# Designing a minibinder for a BFN domain-containing protein from Planctomycetota

The target is a BFN domain-containing protein from Planctomycetota.

Target sequence: MMIEMVLSRIVTSDKRETQLIWLKEREGERSFAILIGPCEARAIEYHIKKFPTPRPLTHDLLASVITELNCQLERIEITELKNGIYFARLIIRQDGEVVEVDSRPSDAIALALRHNSPIFCAEKVIEEAAQFP

Starting binder, 91 residues: MLSEEKIEKIRKAAEKYKDDGELYKKYLSYRIRLLEKMDDEMDYKIKDVAPPSKGPYQADLFAAVLYAAIKEGIKSSEVIEILKELLEEEQ

Computed backbone of the complex, before any changes:
């Protein structure tokens, strides 16, 4: 069962490799944190803050490629938590057909924000992450 | 050297929902494991994007500990020691 989530918090550092985001249920109380890298954290933070850049960041470029190929990012899905690693996929519609692309949650979220696409998480992942690894 | 005042601030943030017994212990363990993956220096910035979740079972309890540590300049390793002491007290 897939549960719609929203990004609720971001924790960043200019100096550290490990950064964090929180996801929470859009219409519920469960939430959890995901450890992410600095590149993806910057992509998320810059979009949230609407910070202008002179050239597209990598995630801006990726979002543009999807659009320019006449595809639609319908949603992203966080599907598994294995050994502390979260797995996600992009659900892209191309000419009426669905294409699934493996992704880190951090990259998927950065793209979903740019396309205003919904974020989903498998309930089993929420239960594992919110209570425990 | 970490002062008793700073230790108490971390303890209070971590104990906020202590009445939940076994879930409280699971939350302590979860916080320890996340902190072990973070850098030791707590020079992070926090930005809330949506209203936080309510209730004692939410990752927001971890955020409270993290926020206190950042505000007080307490290293991740020092927070981990405090949380381990709290976990020992519950066992």
């Amino acid at each position: 069962m897939m549960i719609e989530m929203v990004l609720s918090r971001i924790v960043t550092s200019d100096k550290r490799e490990t950064q964090l985001i929180w996801l929470k249920e859009r219409e519920g109380e469960r939430s959890f944190a995901i450890l992410i890298g600095p590149c993806e954290a910057r992509a998320i933070e810059y979009h949230i803050k609407k910070f202008p850049t002179p050239r597209p960041l990598t995630h801006d470029l990726l979002a543009s490629v999807i659009t320019e190929l006449n595809c639609q990012l319908e949603r992203i899905e966080i599907t598994e938590l294995k050994n502390g690693i979260y797995f996600a996929r992009l659900i892209i519609r191309q000419d009426g057909e669905v294409v699934e692309v493996d992704s880190r949650p951090s990259d998927a979220i950065a793209l979903a924000l740019r396309h205003n696409s919904p974020i989903f998480c498998a309930e089993k992942v929420i239960e594992e992450a919110a209570q425990f690894p | 050297m970490l002062s008793e005042e700073k230790i108490e601030k971390i303890r209070k943030a971590a104990e906020k929902y202590k009445d939940d017994g076994e879930l409280y212990k699971k939350y302590l363990s979860y916080r320890i494991r996340l902190l072990e993956k973070m850098d030791d220096e707590m020079d992070y910035k926090i930005k809330d994007v949506a209203p936080p979740s309510k209730g004692p079972y939410q990752a927001d309890l971890f955020a409270a500990v993290l926020y206190a540590a950042i505000k007080e300049g307490i290293k991740s390793s020092e927070v981990i020691e405090i949380l381990k002491e709290l976990l020992e007290e519950e066992q």

Every structure and every binding effect described here is computed, not measured, and would need an experiment to confirm it.

## Arg33Ala/Met38Arg/Asp48Thr

The starting design is our first reference, and this step changes three of its residues. Arg33, in the binder's second helix, only grazes the target's Phe132 and Pro133. Met38, in the loop that follows, rests on the target's Leu20. Asp48, in the binder's strand, forms a salt bridge with the target's Arg9.

Together, the three mutations are predicted to be strongly harmful, so the reference stays. The model cannot place the new side chains reliably, so there are no new contacts to read. Threonine carries no charge to pair with Arg9, and arginine is a poor match for greasy Leu20. Either could contribute, but the step cannot separate them.

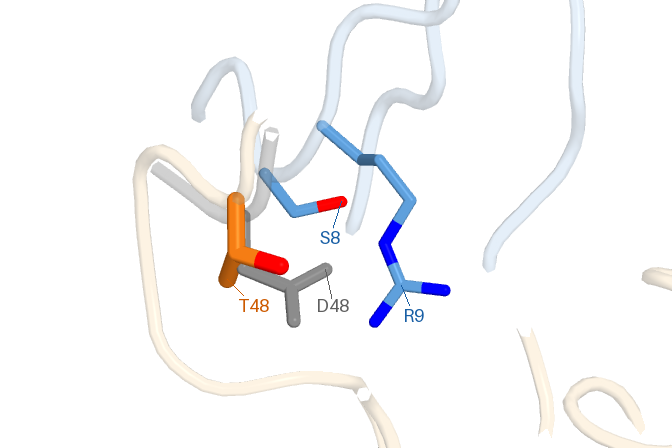
Close-up of Asp48Thr near the target's Ser8 and Arg9, with the old side chain in gray, the new one in orange and the target's residues in blue. The close-ups each come from a single predicted structure, whose polar contacts are dashed; only those that persist from model to model count as bonds in the text.

## Lys54Arg

Lys54 sits in a binder loop, at the edge of the target's Glu29, with only a marginal contact. The mutation to arginine keeps the positive charge and changes the shape of the group that carries it.

It is predicted to be neutral, and the reference is unchanged. Arg54 holds no lasting contact with the target, and Leu34, elsewhere on the binder, loses its packing on the target's Leu35. With so little contact at position 54 to begin with, a small effect is unsurprising.

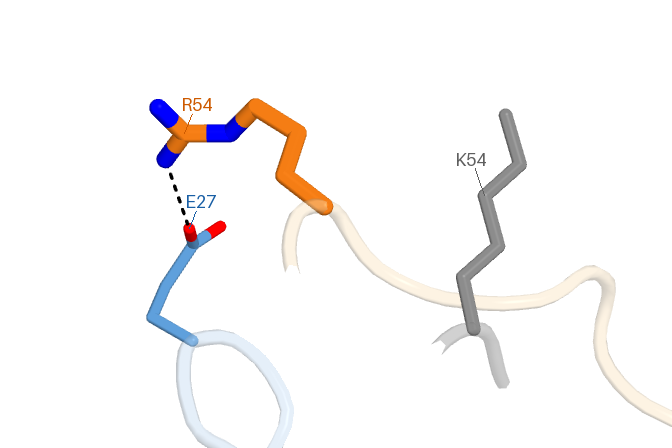
Close-up of Lys54Arg, with the target's Glu27 drawn and the old binder laid onto the new pose.

## Tyr44Phe

Tyr44 is in the loop leading into the binder's strand. Its ring packs against the target's Val11, Ser13 and Arg16, and its side chain hydrogen-bonds to the backbone of the target's Thr18. Phenylalanine keeps the ring and drops the hydroxyl.

The mutation is computed to be unfavorable, and the reference stands. Phe44 has no dependable modelled position, so its contacts remain unknown. The likely reason is the missing hydroxyl, without which the side chain cannot make the bond to Thr18.

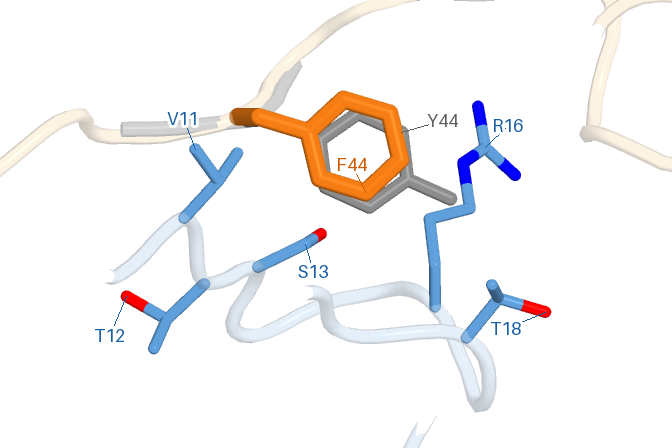
Close-up of Tyr44Phe with the target's Val11, Thr12, Ser13, Arg16 and Thr18.

## Lys47Ile

Lys47 lies in the binder's strand, which pairs with a strand of the target. Its backbone bonds with that of the target's Ile10, while its side chain lies against the target's Ile48 and Lys49. Isoleucine replaces a long charged chain with a compact greasy one.

This variant is superior by the score and becomes the new reference. The backbone pairing with Ile10 survives, and Ile47 now packs on the target's Glu45 and Lys49. Nearby, the binder's Tyr30 and Leu34 gain contacts with the target's Trp22, though Lys37 and Asp39 each lose a hydrogen bond. One plausible reason is that the mutation removes a positive charge sitting close to the target's own Lys49.

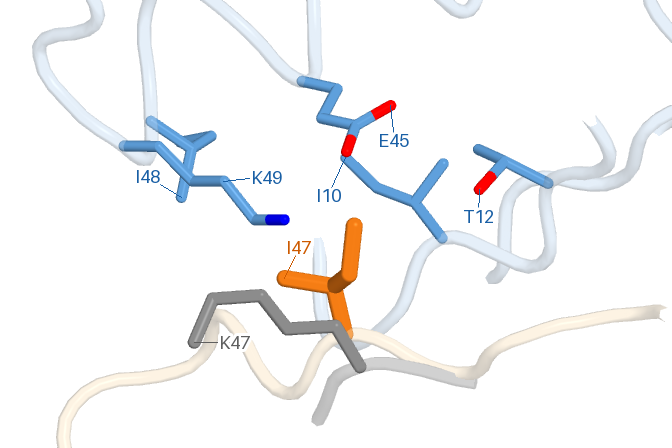
Close-up of Lys47Ile with the target's Ile10, Thr12, Glu45, Ile48 and Lys49.

## Glu8Lys/Asp48Asn/Tyr57Ile

Three more mutations now go onto the Ile47 design. Glu8, in the first helix, has no lasting contact with the target. Asp48 is the strand residue we met earlier, in its salt bridge with the target's Arg9. Tyr57, in the loop just before the third helix, packs on the target's Lys24.

As a set, they are predicted to be beneficial, and all three are carried forward. Asn48 trades the salt bridge for a hydrogen bond to Arg9, Ile57 touches both Lys24 and Glu29 of the target, and Lys8 still touches nothing there. Asparagine is polar enough to keep a link to Arg9, which may explain why losing the charge is tolerated. Which mutation brings the gain is not resolved.

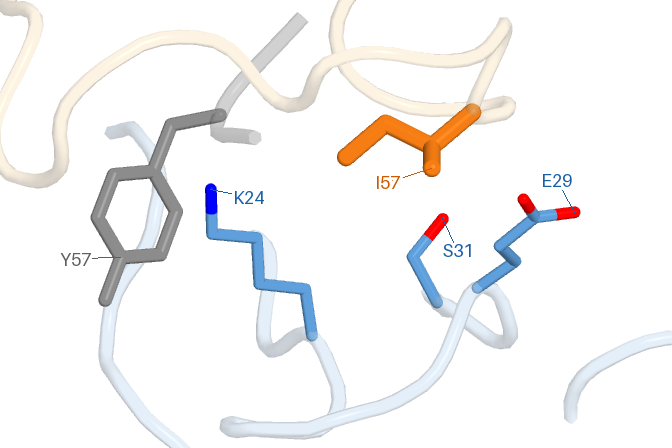
Close-up of Tyr57Ile with the target's Lys24, Glu29 and Ser31, the old binder laid onto the new pose.

## Gln58Pro

Gln58 opens the binder's third helix. Its side chain packs on the target's Trp22, and its backbone hydrogen-bonds to the target's Ser31. What happens when proline takes its place?

The mutation is computed to be highly unfavorable, and the reference does not move. Pro58 only skims Trp22 and Ser31. The neighboring Ala59 loses its own backbone bond to Ser31, and Arg33 loses its contacts with the target's Gln131 and Pro133. Proline's side chain closes back onto its own backbone, which probably costs the hydrogen bond made there.

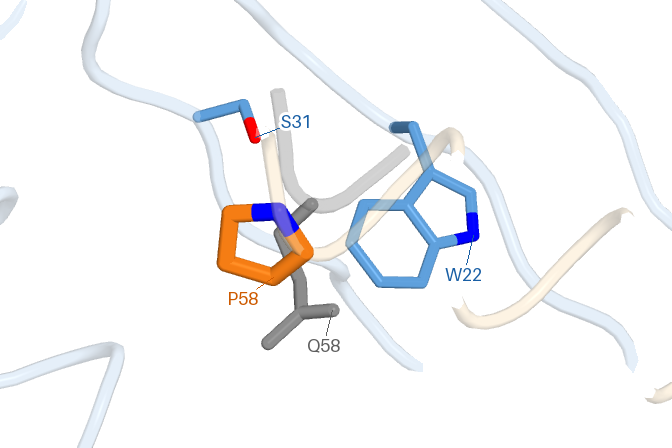
Close-up of Gln58Pro with the target's Trp22 and Ser31.

## Ala68Val

Ala68 is also in the third helix, but it makes no steady contact with the target. Valine is slightly larger and just as nonpolar.

By the score the two designs are about level, so the mutation is predicted to be harmless and is not adopted. Val68 does not reach the target either. A small nonpolar swap away from the interface gives the target little to respond to.

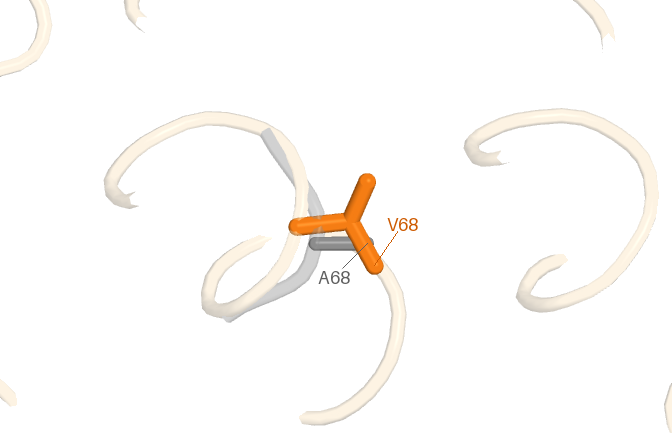
Close-up of Ala68Val, where no target residue is close enough to be drawn.

## Gln58Pro/Ala59Gly/Ser76Ala

Proline returns at position 58, now with two companions. Ala59, the next residue in the helix, packs on the target's Trp22 and has a backbone hydrogen bond to Ser31. Ser76, in the fourth helix, has no steady contact with the target.

The combination is far inferior by the score, and the reference holds. Pro58 now leans on the target's Ala130, while Gly59 has a backbone bond to Trp22 in place of the one to Ser31. Side-chain bonds from the binder's Arg33 and Lys37 to the target's backbone disappear. Gln58Pro alone was already strongly unfavorable, so it may account for much of this; the shares of the other two are unknown.

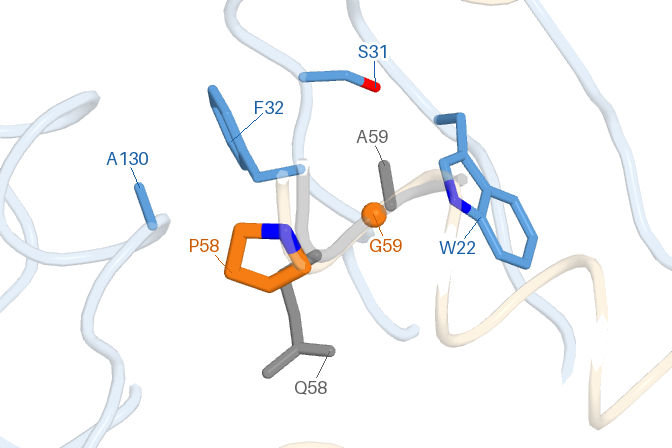
Close-up of Gln58Pro and Ala59Gly with the target's Trp22, Ser31, Phe32 and Ala130, the old binder laid onto the new pose.

## Tyr27Ala/Gln58Pro/Ala59Gly

The same pair at 58 and 59 comes back, this time with Tyr27Ala. Tyr27 is in the second helix and has no steady contact with the target.

The set is predicted to be severely deleterious, and the reference remains. Pro58 holds no lasting contact, and Gly59 merely brushes the target's Arg9, Trp22 and Ser31. The binder's Tyr30 also loses its packing on Trp22 and Ala130. Asp39 and Tyr44 each gain a hydrogen bond to the target's backbone, evidently not enough to compensate. Proline at 58 is again the common thread, but the contribution of Tyr27Ala cannot be isolated.

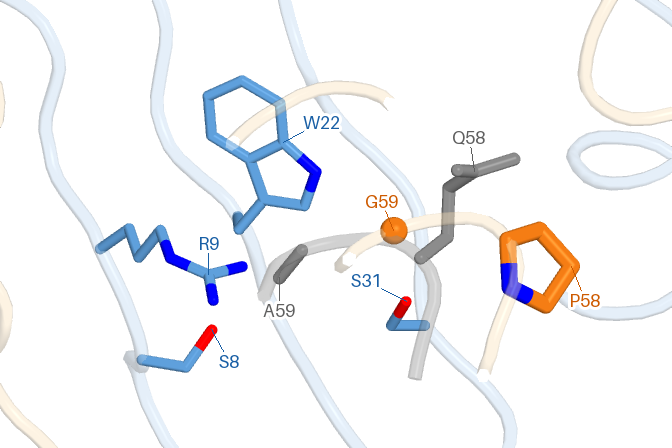
Close-up of Gln58Pro and Ala59Gly with the target's Ser8, Arg9, Trp22 and Ser31.

## Asp39Val

Asp39 sits in the loop after the second helix, against the target's Arg16. Valine is similar in size but uncharged and greasy.

The mutation is computed to be very unfavorable, so Asp39 stays in the reference. Val39 has no reliable modelled placement. The simplest inference is electrostatic: a negative side chain suits a neighbor as positive as Arg16, and valine offers it nothing comparable.

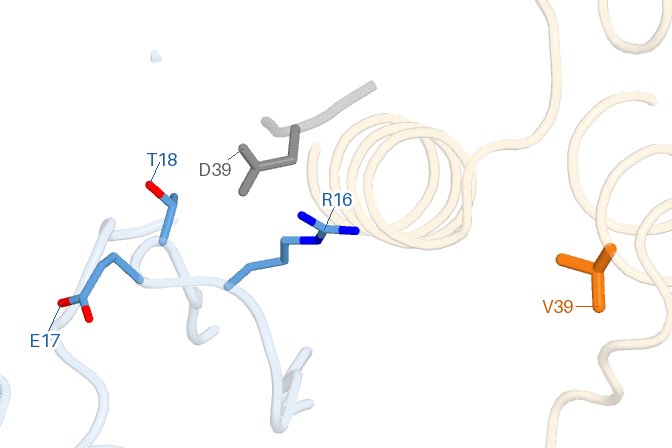
Close-up of Asp39Val with the target's Arg16, Glu17 and Thr18, the variant laid onto the earlier design's pose.

## Tyr30Phe/Ala59Pro/Asp60Gln

Tyr30, in the second helix, packs on the target's Trp22, Ala130, Gln131 and Pro133, and its side chain hydrogen-bonds to the backbone of Ala33. Ala59 packs on Trp22 and has a backbone bond to Ser31. Asp60, beside it in the third helix, forms a salt bridge with the target's Arg9.

Together, these mutations are predicted to be strongly harmful, and the reference is kept. Phe30 just grazes the target's Ala129, Pro59 has a backbone bond to Arg9 rather than Ser31, and Gln60 scarcely meets Arg9. Phenylalanine has no hydroxyl for the bond to Ala33, and glutamine has no charge for the salt bridge. Both losses probably matter, in unknown proportion.

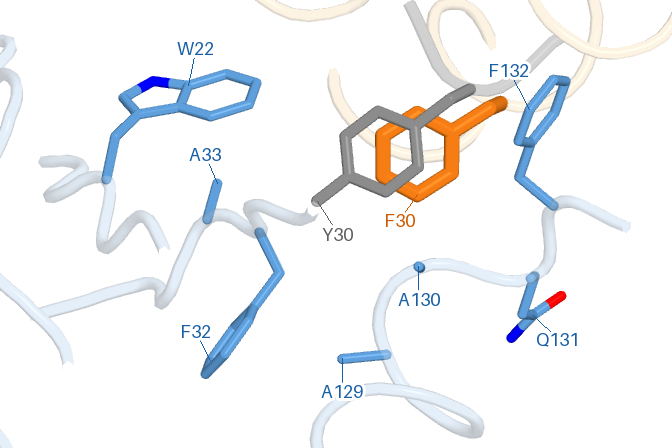
Close-up of Tyr30Phe with the target's Trp22, Phe32, Ala33, Ala129, Ala130, Gln131 and Phe132.

## Asp39Tyr

We return to Asp39, still resting against the target's Arg16. Tyrosine is far larger than valine and brings an aromatic ring and a hydroxyl.

This variant is inferior by the score, by a wide margin, and Asp39 is retained. Tyr39 cannot be placed with confidence. Since valine and tyrosine differ so much in size and polarity, what they share is telling: neither carries the negative charge that Arg16 would be expected to favor.

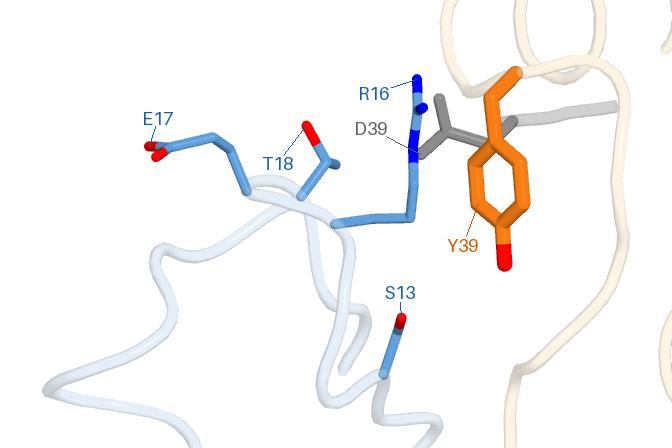
Close-up of Asp39Tyr with the target's Ser13, Arg16, Glu17 and Thr18.

## Arg31Ile

Arg31 is in the second helix, next to Tyr30, but has no lasting contact with the target itself. The mutation puts a greasy residue where a charged one was.

It is predicted to be helpful, and the Ile31 design becomes the reference. Ile31 does not touch the target either. The changes appear elsewhere: the binder's Val49 packs on the target's Arg9, and the side chain of Gln58 hydrogen-bonds to the backbone of Ser31 and Ala130. How position 31 might bring these about is not something the contacts explain.

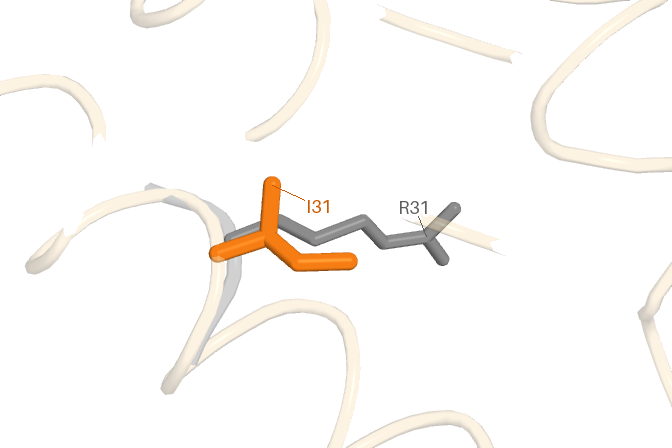
Close-up of Arg31Ile, where no target residue is close enough to be drawn.

## Tyr30Phe/Tyr44Ile/Phe62Tyr

This step alters three aromatic residues. Tyr30 has its cluster of contacts around the target's Trp22 and Pro133, plus the bond to Ala33. Tyr44 packs on the target's Val11, Ser13 and Arg16. Phe62, in the third helix, packs on Leu20 and Trp22.

The trio is computed to be highly unfavorable, and the reference survives. None of the three new side chains has a trustworthy position. Phe30 and Ile44 both lack a hydroxyl, Ile44 also lacks a ring, and Tyr62 brings a polar group toward greasy neighbors. Any of these could hurt, and the step does not rank them.

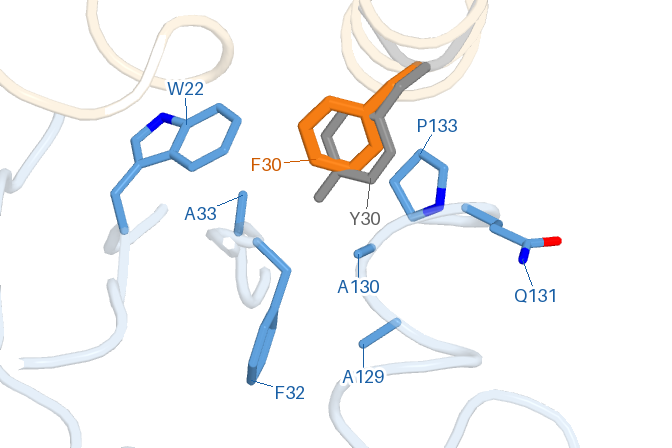
Close-up of Tyr30Phe with the target's Trp22, Phe32, Ala33, Ala129, Ala130, Gln131 and Pro133, the variant laid onto the earlier design's pose.

## Phe62Met

Now Phe62 changes alone. Methionine is also nonpolar, but it is flexible and has no ring to set against the target's Leu20 and Trp22.

The mutation is predicted to be deleterious, and phenylalanine stays. Met62 keeps its packing on Trp22 but loses Leu20, and some contacts by the binder's Tyr30, Arg33 and Asp43 go too. An aromatic ring probably fills this greasy spot better than a flexible chain.

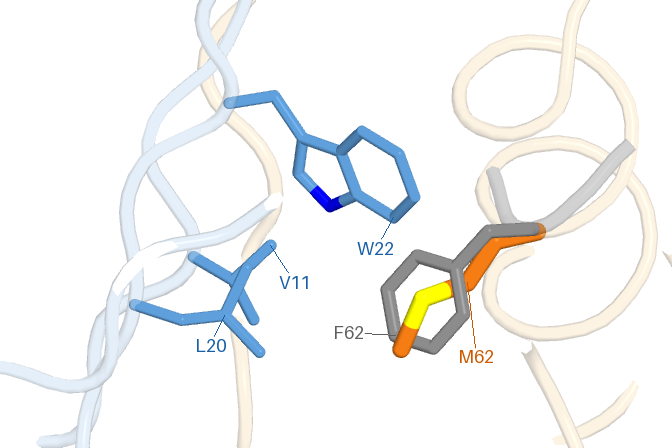
Close-up of Phe62Met with the target's Val11, Leu20 and Trp22.

## Ile47Met/Ala50Tyr/Asp60Trp

Ile47 pairs with the target's Ile10 and packs on Ile10, Glu45 and Lys49. Ala50, in the loop after the strand, pairs through its backbone with Ser8 and packs on it. Asp60 holds its salt bridge with Arg9.

As a group, these mutations are far inferior by the score, and the reference stands. Met47 keeps the old contacts and adds Ile48, while Tyr50 keeps its pairing and adds the target's Val6. Trp60, however, barely meets Arg9. The lost charge pair is the clearest visible cost, though the three effects remain entangled.

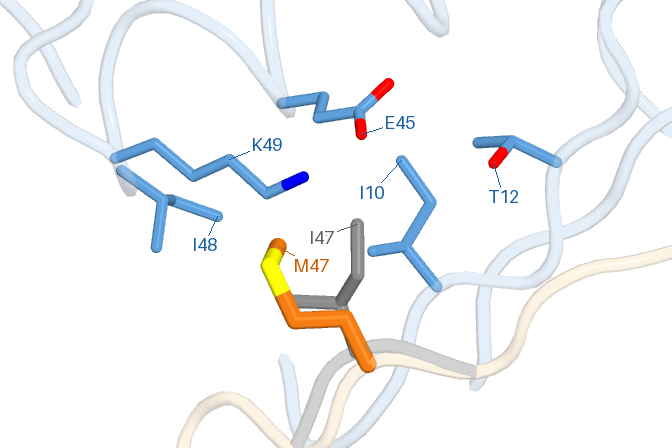
Close-up of Ile47Met with the target's Ile10, Thr12, Glu45, Ile48 and Lys49.

## Asp60Gln

Here Asp60 is tested by itself. Glutamine stays polar but gives up the negative charge that pairs with the target's Arg9.

The mutation is computed to be unfavorable, so the aspartate remains. Gln60 has only a passing contact with Arg9. The binder's Ile57 also loses its packing on Lys24 and Glu29, while Pro56 picks up contacts with the same two residues. The missing salt bridge is the likeliest reason.

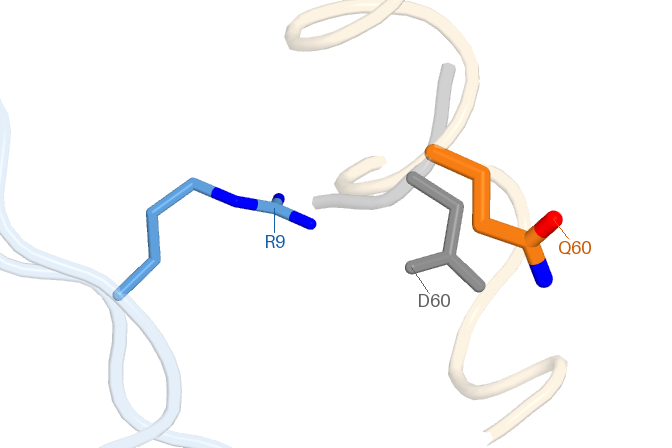
Close-up of Asp60Gln with the target's Arg9.

## Ala59Leu

Ala59 packs on the target's Trp22, and its backbone hydrogen-bonds to Arg9 and Ser31. Leucine adds greasy bulk at this snug position.

It is predicted to be harmful, and alanine is kept. Leu59 does pack on both Arg9 and Trp22, but the two backbone bonds are gone, as are contacts by the binder's Ala50, Ile57 and Gln58. The larger side chain probably does not fit without disturbing its surroundings.

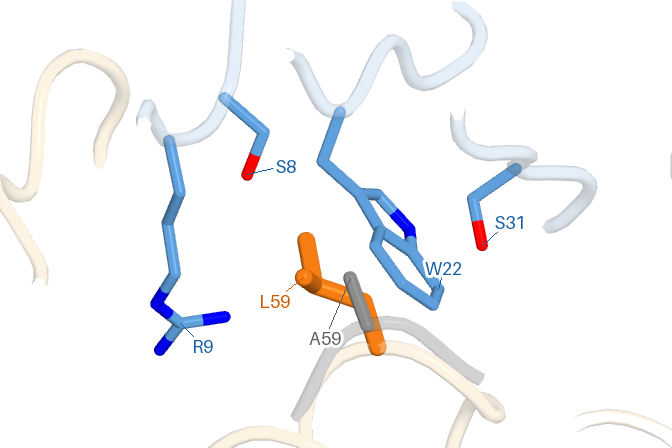
Close-up of Ala59Leu with the target's Ser8, Arg9, Trp22 and Ser31.

## The design that emerges

The best design overall is the Arg31Ile reference, which also carries Glu8Lys, Lys47Ile, Asp48Asn and Tyr57Ile. It is predicted to be far superior to the starting binder.

Final binder: MLSEEKIKKIRKAAEKYKDDGELYKKYLSYIIRLLEKMDDEMDYKIINVAPPSKGPIQADLFAAVLYAAIKEGIKSSEVIEILKELLEEEQ

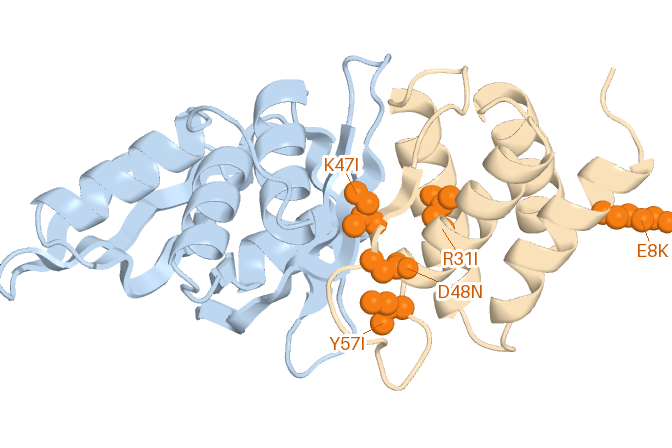
The whole final complex, with the target in pale blue, the binder in pale orange and the side chains that differ from the start as orange spheres.

## What this target wants from a binder

The predictions favor negative charge opposite the target's arginines. Asp39 beside Arg16 tolerates neither valine nor tyrosine, and Asp60 beside Arg9 is worse as glutamine. At position 48, also facing Arg9, asparagine appears in a favorable set and threonine in a harmful one, which hints that a polar partner is enough there.

Around the target's Leu20 and Trp22, they favor a greasy aromatic side chain: Phe62 outperforms methionine. Next to Trp22, position 59 calls for something small, since leucine is worse and neither glycine nor proline appears in a successful combination. Position 58 should keep its glutamine and avoid proline, which is strongly unfavorable alone and in both combinations that contain it.

Tyr44 should keep its hydroxyl. Tyr30 probably should too, although it was only ever changed alongside other residues. On the strand, a greasy residue at 47 is favored over lysine near the target's Lys49. Ile57 arrives in a beneficial set, so its own share is uncertain.

Finally, residues that never touch the target can still matter: Arg31Ile is predicted to help, while Ala68Val changes almost nothing. All of this is a computed guide to what to test first, not proof of binding.